The target is a zinc ribbon domain-containing protein from Candidatus Bathyarchaeota archaeon.

Target sequence: MIYTILSPYTPEDSVKKMVNALRQVNAKIESLTDRSLRIKVKIGFMTSISVQVNFIEMPYGSIIRFVIPEEENLVDKVFFDEETAYMAQRERMERIKLKIEELKASVDGLNEEEVKRIFNINMNIKFLTRCPHCGSSLRKGFRCAYCNSIMVDFLY

Starting binder, an 89-residue minibinder: MTFSDAEVDAIVQAYLAELEARGLEPRRSPAEIAARVRRRLRMVSILTPEQVDDLEDALEREERARSPGEVLEYVVTRAVRERLRREAA

Everything below, structures and outcomes alike, is computed; none of it was measured in an assay.

The first step makes one mutation, M43Y. Here M43Y is examined, and predicted binding to the target is diminished by it. M43 sits on the binder's helix 2, where its side chain lies against the target's L32, T33 and D34. With tyrosine there, the model settles on no clear position for the new side chain, so those contacts can't be counted on. A likely reason is that a rigid aromatic ring fits this spot less well than methionine's slim, flexible chain. M43 stays.

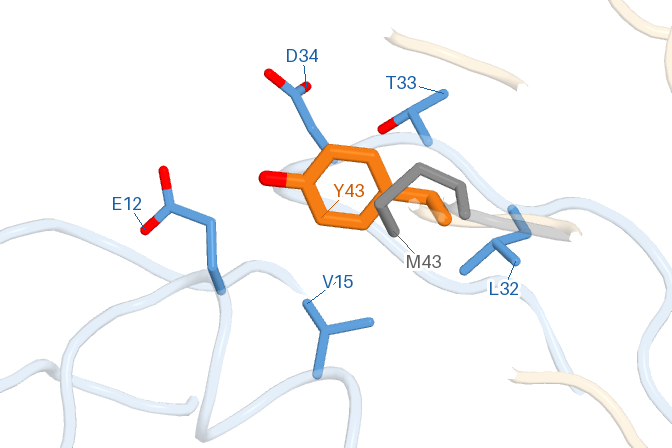
Close-up of M43Y, with the old side chain in gray, the new one in orange and the target's E12, V15, L32, T33 and D34 in blue. Here and below, any dashes link polar atoms that lie close in one sampled model; the discussion ignores those that don't recur across predictions.

The next step is D54Q, on helix 3 of the binder. Per the model, D54Q probably lowers affinity for the target. In the best design so far, which is still the starting one, D54 rests against the target's K28, a negative side chain beside a positive one. Glutamine is longer and carries no charge, and its placement is uncertain in the model. Either the extra length or the missing charge could be behind the loss. D54 is kept.

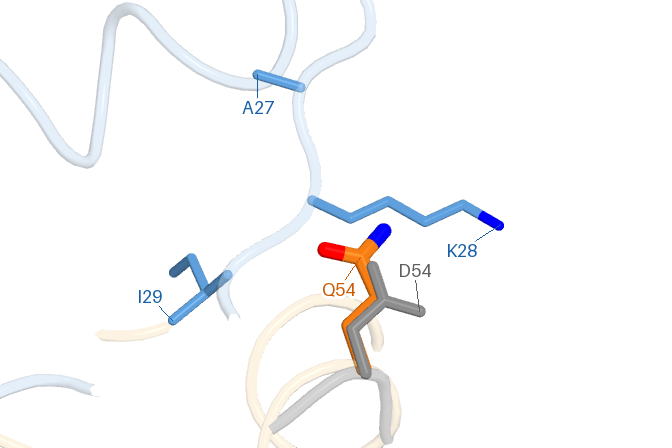
Close-up of D54Q, with the target's A27, K28 and I29 drawn.

Then comes E60R, also on helix 3. Once E60R is made, the binder is predicted to grip the target about as tightly as the best design so far does. Neither the old glutamate nor the new arginine holds a steady contact with the target, so even a full reversal of charge has little to act on here. That probably explains the flat result. The mutation isn't carried forward.

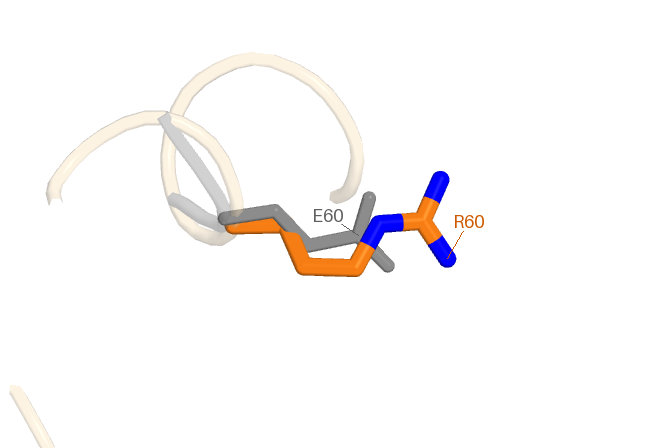
Close-up of E60R, where no target residue is close enough to be drawn.

The following step returns to position 43 with M43F. Following M43F, the modelled binder–target complex shows impaired binding. Phenylalanine is greasy, as methionine is, but has no hydroxyl group, unlike the tyrosine tried before. Even so, the model can't place it dependably against the target's L32, T33 and D34. Since both aromatic residues do worse, the ring itself is the likelier problem, rather than tyrosine's polar end. M43 stays again.

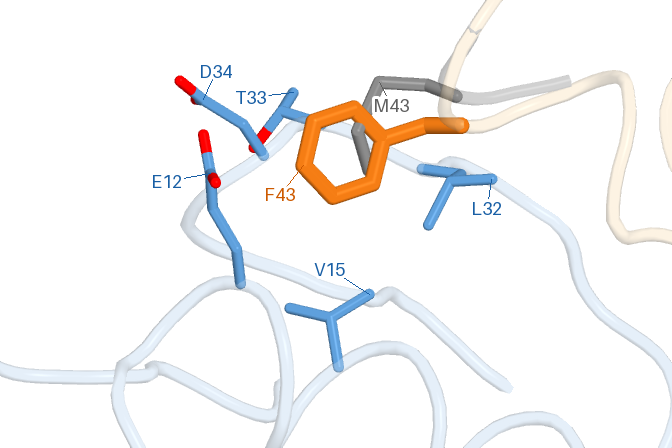
Close-up of M43F, with the target's E12, V15, L32, T33 and D34 drawn.

This step makes two mutations together, I46Y and E62F. Entry for the I46Y and E62F variant of this binder. Verdict: impaired binder, as predicted. Before the change, I46 on helix 2 lies against the target's K16, and E62, in a loop, forms a salt bridge with the target's R38. Neither new aromatic side chain gets a well-defined position. Phenylalanine has no charge to offer R38, which may contribute, but with both mutations made at once the loss can't be assigned to either. Both are dropped.

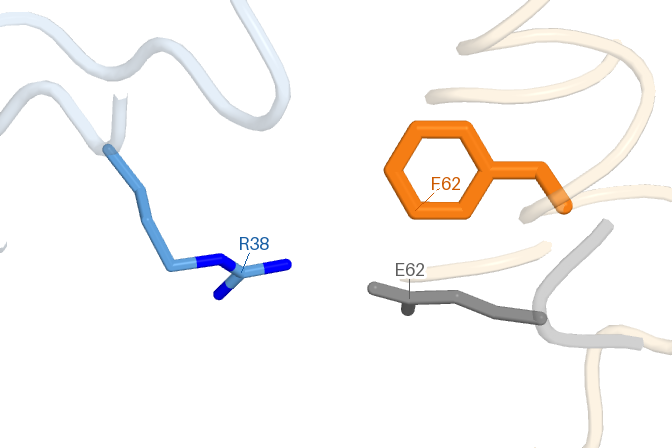
Close-up of E62F, with the variant laid onto the earlier design's pose and the target's R38 drawn.

Next is D54E. Binding to the target is what is examined for the D54E variant, and the predicted result is a loss relative to the best design so far. Glutamate keeps the negative charge that D54 presents to the target's K28, yet its position is left unresolved. Charge alone therefore doesn't secure this spot. Glutamate and glutamine are both one carbon longer than aspartate, so the shorter side chain probably suits the space better. D54 remains.

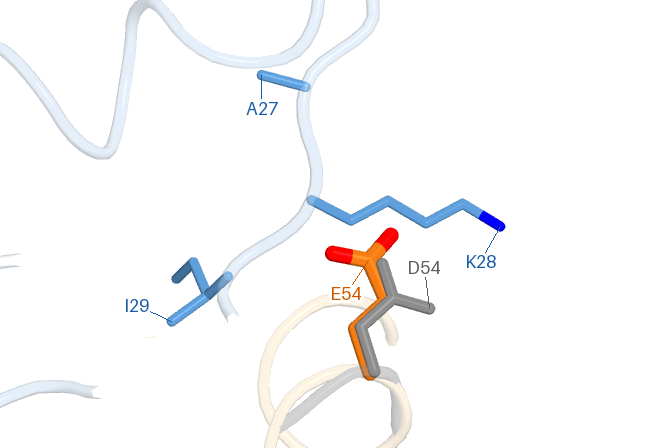
Close-up of D54E, with the target's A27, K28 and I29 drawn.

The mutation in this step is Q51F, on helix 3. Here Q51F is examined, and predicted binding to the target is diminished by it. Q51 reaches the target in two ways: its side chain hydrogen-bonds to the backbone of V19 and also lies against I29. Phenylalanine can't make that hydrogen bond and is bulkier, and the model finds no reliable place for it. Either property may account for the drop. Q51 is retained.

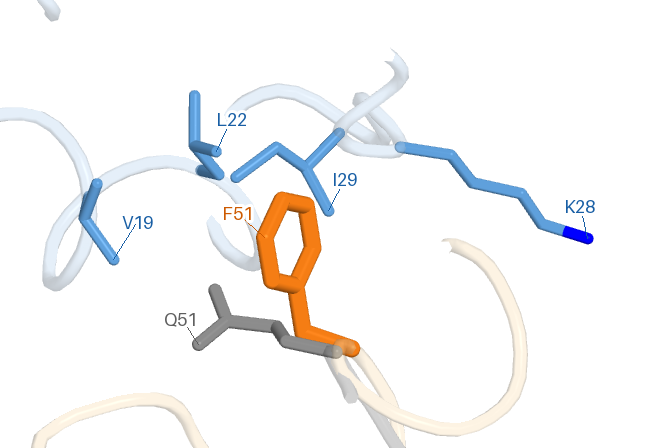
Close-up of Q51F, with the variant laid onto the earlier design's pose and the target's V19, L22, K28 and I29 drawn.

R27S and R64A are made together in this step, both in loops of the binder. Per the model, R27S with R64A probably does not alter affinity for the target. None of the side chains, old or new, keeps a steady contact with the target. Removing two positive charges away from the interface seems to matter little, although a pair tested together could hide small opposing effects. The best design so far is unchanged.

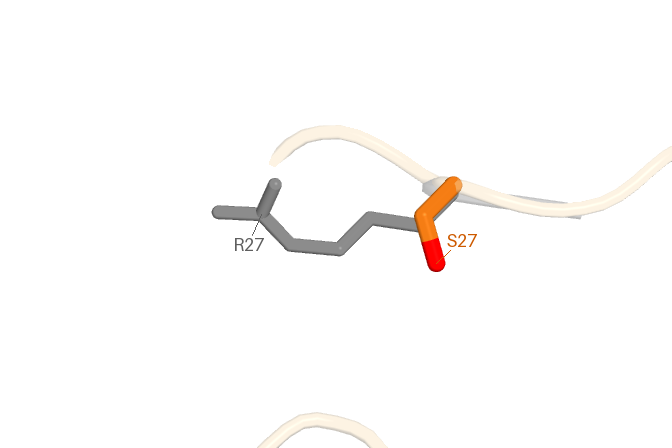
Close-up of R27S, with the old binder laid onto the new pose and no target residue close enough to be drawn.

Another pair follows, A17D on helix 1 and R40Q on helix 2. Once A17D and R40Q are made, the binder is predicted to grip the target far more tightly than the best design so far does. Position 17 has no steady target contact before or after. Position 40 keeps its side-chain hydrogen bond to the backbone of the target's L32, now from a neutral glutamine instead of a charged arginine. Meanwhile M43 gains contacts with the target's E12, V15 and K16, while Q51 loses its hydrogen bond to V19. The broader contact from M43 fits the gain, but nothing here separates the two mutations. Both are carried forward in a new best design.

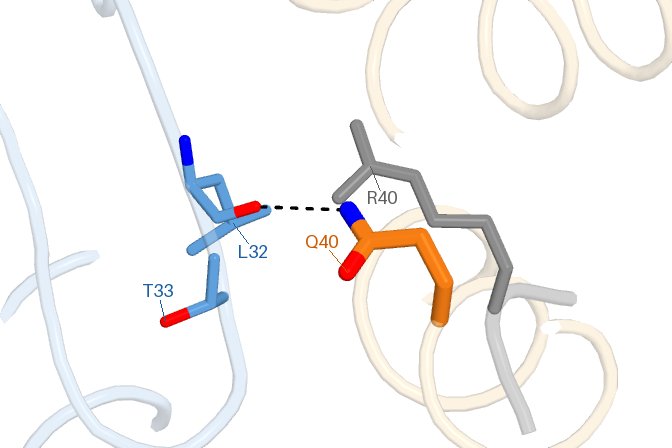
Close-up of R40Q, with the target's L32 and T33 drawn.

On that new background, the step is Q40K with A58N. Following Q40K and A58N, the modelled complex shows severely impaired binding. K40 still hydrogen-bonds to the backbone of the target's L32, and N58, on helix 3, adds a hydrogen bond to the backbone of E30 while still touching that residue. Q51 also regains its bond to V19. Against this, M43 loses K16, I46 loses V19 and E73 loses T33. The lost packing may outweigh the added hydrogen bonds, and the two mutations can't be told apart. Q40 and A58 stay.

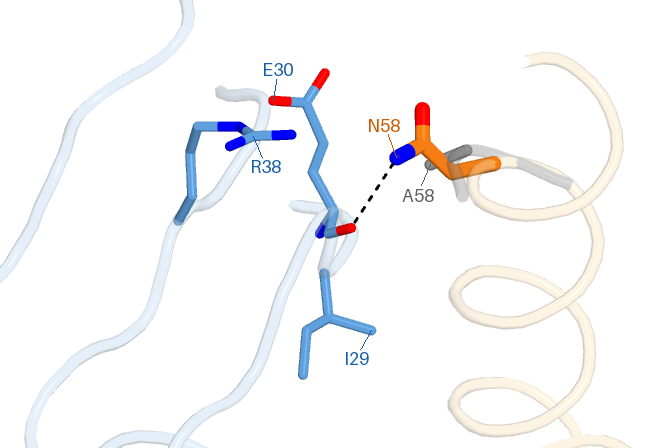
Close-up of A58N, with the target's I29, E30 and R38 drawn.

The next mutation is L55Q, on helix 3. Entry for the L55Q variant of this binder. Verdict: a far weaker binder, as predicted. L55 lies against the target's I29, E30 and S31. Glutamine still touches E30 and S31 but loses I29, the greasy member of the three. A polar side chain is probably a poor partner for that isoleucine. L55 is kept.

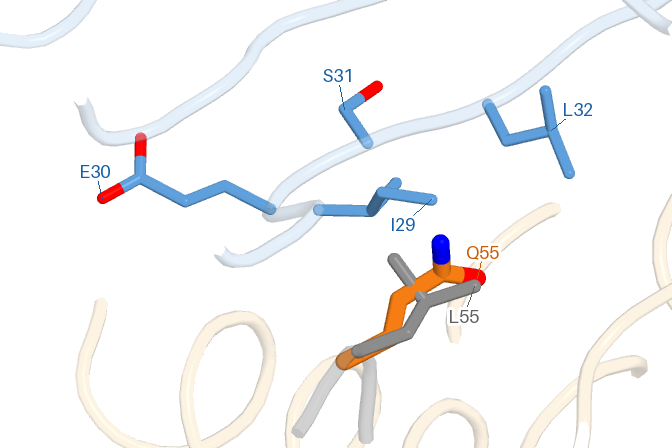
Close-up of L55Q, with the target's I29, E30, S31 and L32 drawn.

I46S takes the isoleucine at position 46 down to a small polar residue. Binding to the target is what is examined for the I46S variant, and the predicted result is parity with the best design so far. I46 touches the target's K16 and V19; S46 makes only slight contact with K16. In exchange, R42 comes to rest against the target's E12, and Q51 recovers its hydrogen bond to the backbone of V19. These new contacts may compensate for the lost packing. The mutation isn't adopted.

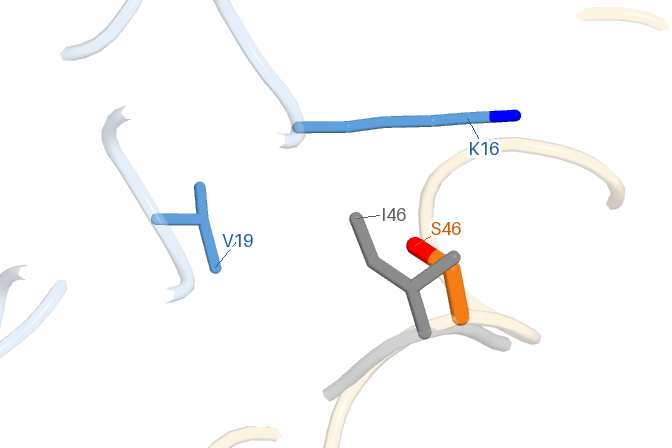
Close-up of I46S, with the target's K16 and V19 drawn.

The step after that is L72M, on helix 4. Here L72M is examined, and predicted binding to the target is enhanced by it. Neither leucine nor methionine at position 72 makes a steady contact with the target, so any benefit must be indirect. The one visible change is next door, where E73 now also touches the target's S31. That contact may contribute, though it's thin evidence for a cause. L72M is carried forward, joining A17D and R40Q in the best design so far.

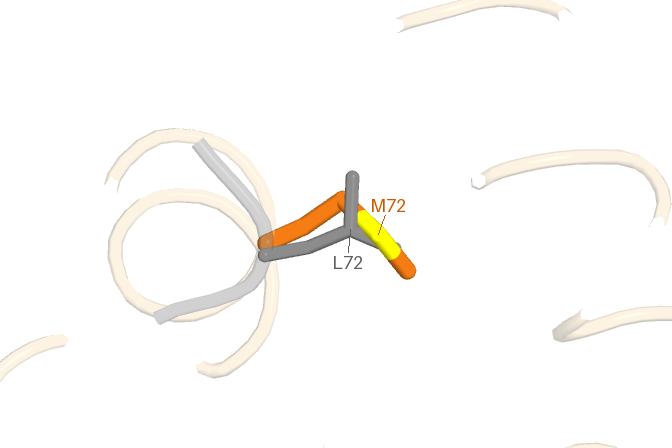
Close-up of L72M, where no target residue is close enough to be drawn.

V71N alters the other neighbor, again on helix 4. Per the model, V71N probably lowers affinity for the target by a wide margin. V71 has no steady target contact to lose, and N71 has no dependable position. The contacts therefore don't explain the result. One possibility is that a polar asparagine disturbs the binder's own packing where a greasy valine suited it, but that remains a guess. V71 stays.

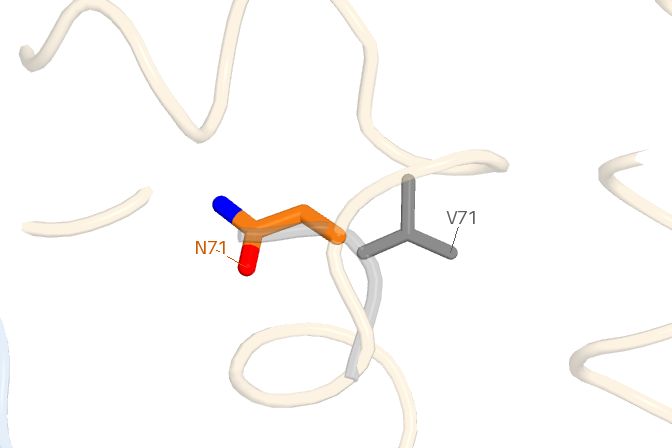
Close-up of V71N, with the variant laid onto the earlier design's pose and no target residue close enough to be drawn.

Two mutations are combined here, R39G on helix 2 and L55V on helix 3. Once R39G and L55V are made, the binder is predicted to grip the target far more loosely than the best design so far does. R39 forms a salt bridge with the target's D34, and glycine has no side chain to replace it. V55 keeps I29 and E30 but loses S31, as might be expected of a smaller residue. L47 also loses I29 and E73 loses T33, while E62 regains its salt bridge with the target's R38. The shares of the two mutations stay unknown, and neither is kept.

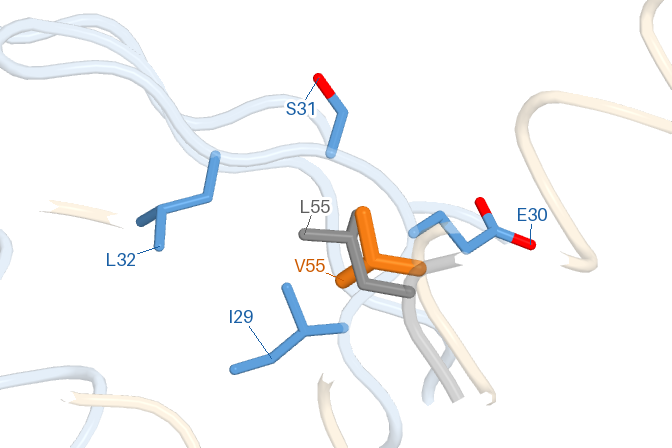
Close-up of L55V, with the target's I29, E30, S31 and L32 drawn.

R39 changes again in the next pair, R39H with E73F. Following R39H and E73F, the modelled complex shows severely impaired binding. R39 begins with its salt bridge to the target's D34. E73, on helix 4, begins with hydrogen bonds to S31 and to the backbone of L32, along with contact to S31 and T33. Neither replacement is placed clearly. Phenylalanine's side chain can't form E73's hydrogen bonds, which probably hurts, but the histidine may share the blame. Both original residues remain.

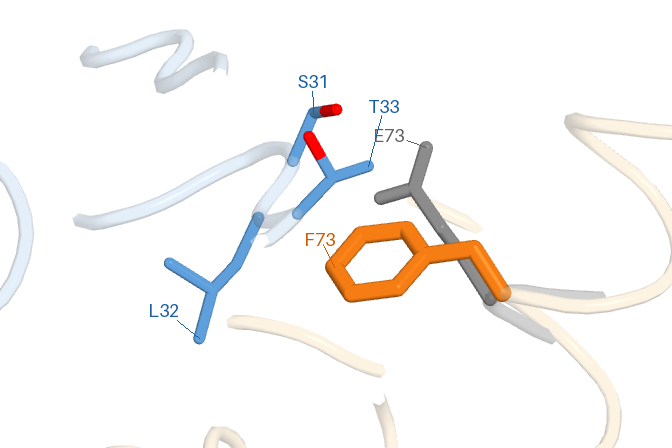
Close-up of E73F, with the variant laid onto the earlier design's pose and the target's S31, L32 and T33 drawn.

The step now is Q40F, made alone. Entry for the Q40F variant of this binder. Verdict: a far weaker binder, as predicted. Q40 hydrogen-bonds through its side chain to the backbone of the target's L32. Phenylalanine has no side-chain group able to do that, and the model gives it no firm position. Losing the hydrogen bond is the likeliest reason. Q40 stays.

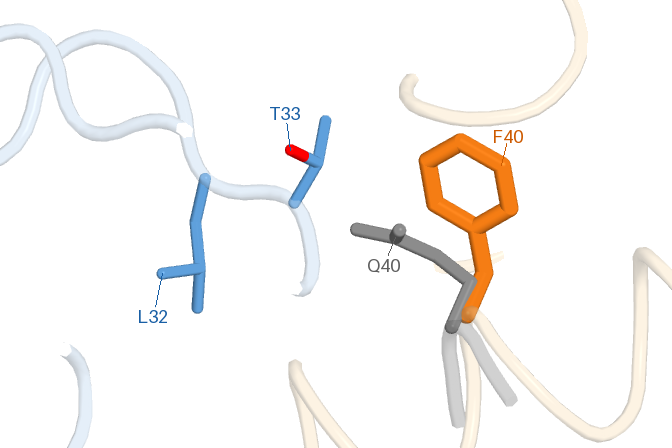
Close-up of Q40F, with the target's L32 and T33 drawn.

That was the final step, and the overall best is the design carrying A17D, R40Q and L72M, predicted to bind far better than the starting binder.

Final sequence: MTFSDAEVDAIVQAYLDELEARGLEPRRSPAEIAARVRRQLRMVSILTPEQVDDLEDALEREERARSPGEVMEYVVTRAVRERLRREAA

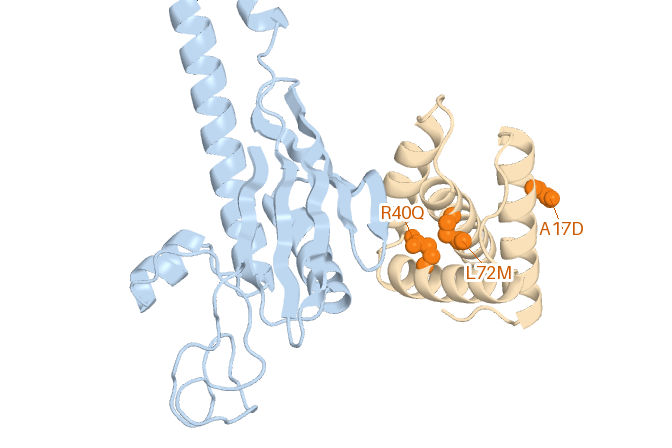
The whole final complex, with the target in pale blue, the binder in pale orange and the side chains that differ from the start shown as orange spheres.

Taken together, the predictions favor a binder that covers the target's strand from K28 to T33, along with D34 and the nearby helix residues E12, V15, K16 and V19. Position 43 reaches both helix and strand, and favors a flexible, greasy methionine over an aromatic ring. Position 55 favors leucine: glutamine alone costs a great deal, and valine fails in company with R39G. Position 40 favors a neutral side chain that can hydrogen-bond to the backbone of L32. Phenylalanine fails there by itself, while the evidence against arginine and lysine comes only from paired mutations.

Charge matters at the edges. Position 54 favors a short, negative aspartate near K28, since neither a longer acid nor a neutral amide does as well. R39 opposite D34, and E73 beside S31 and L32, look worth keeping, though neither was changed alone. Position 46 is more forgiving, as serine holds level there. Contact with the target isn't the whole story either: V71N is costly and L72M helpful without either residue touching it. What the predictions advise against is placing aromatic rings at the contact positions tried here, or trading away the greasy contact with I29.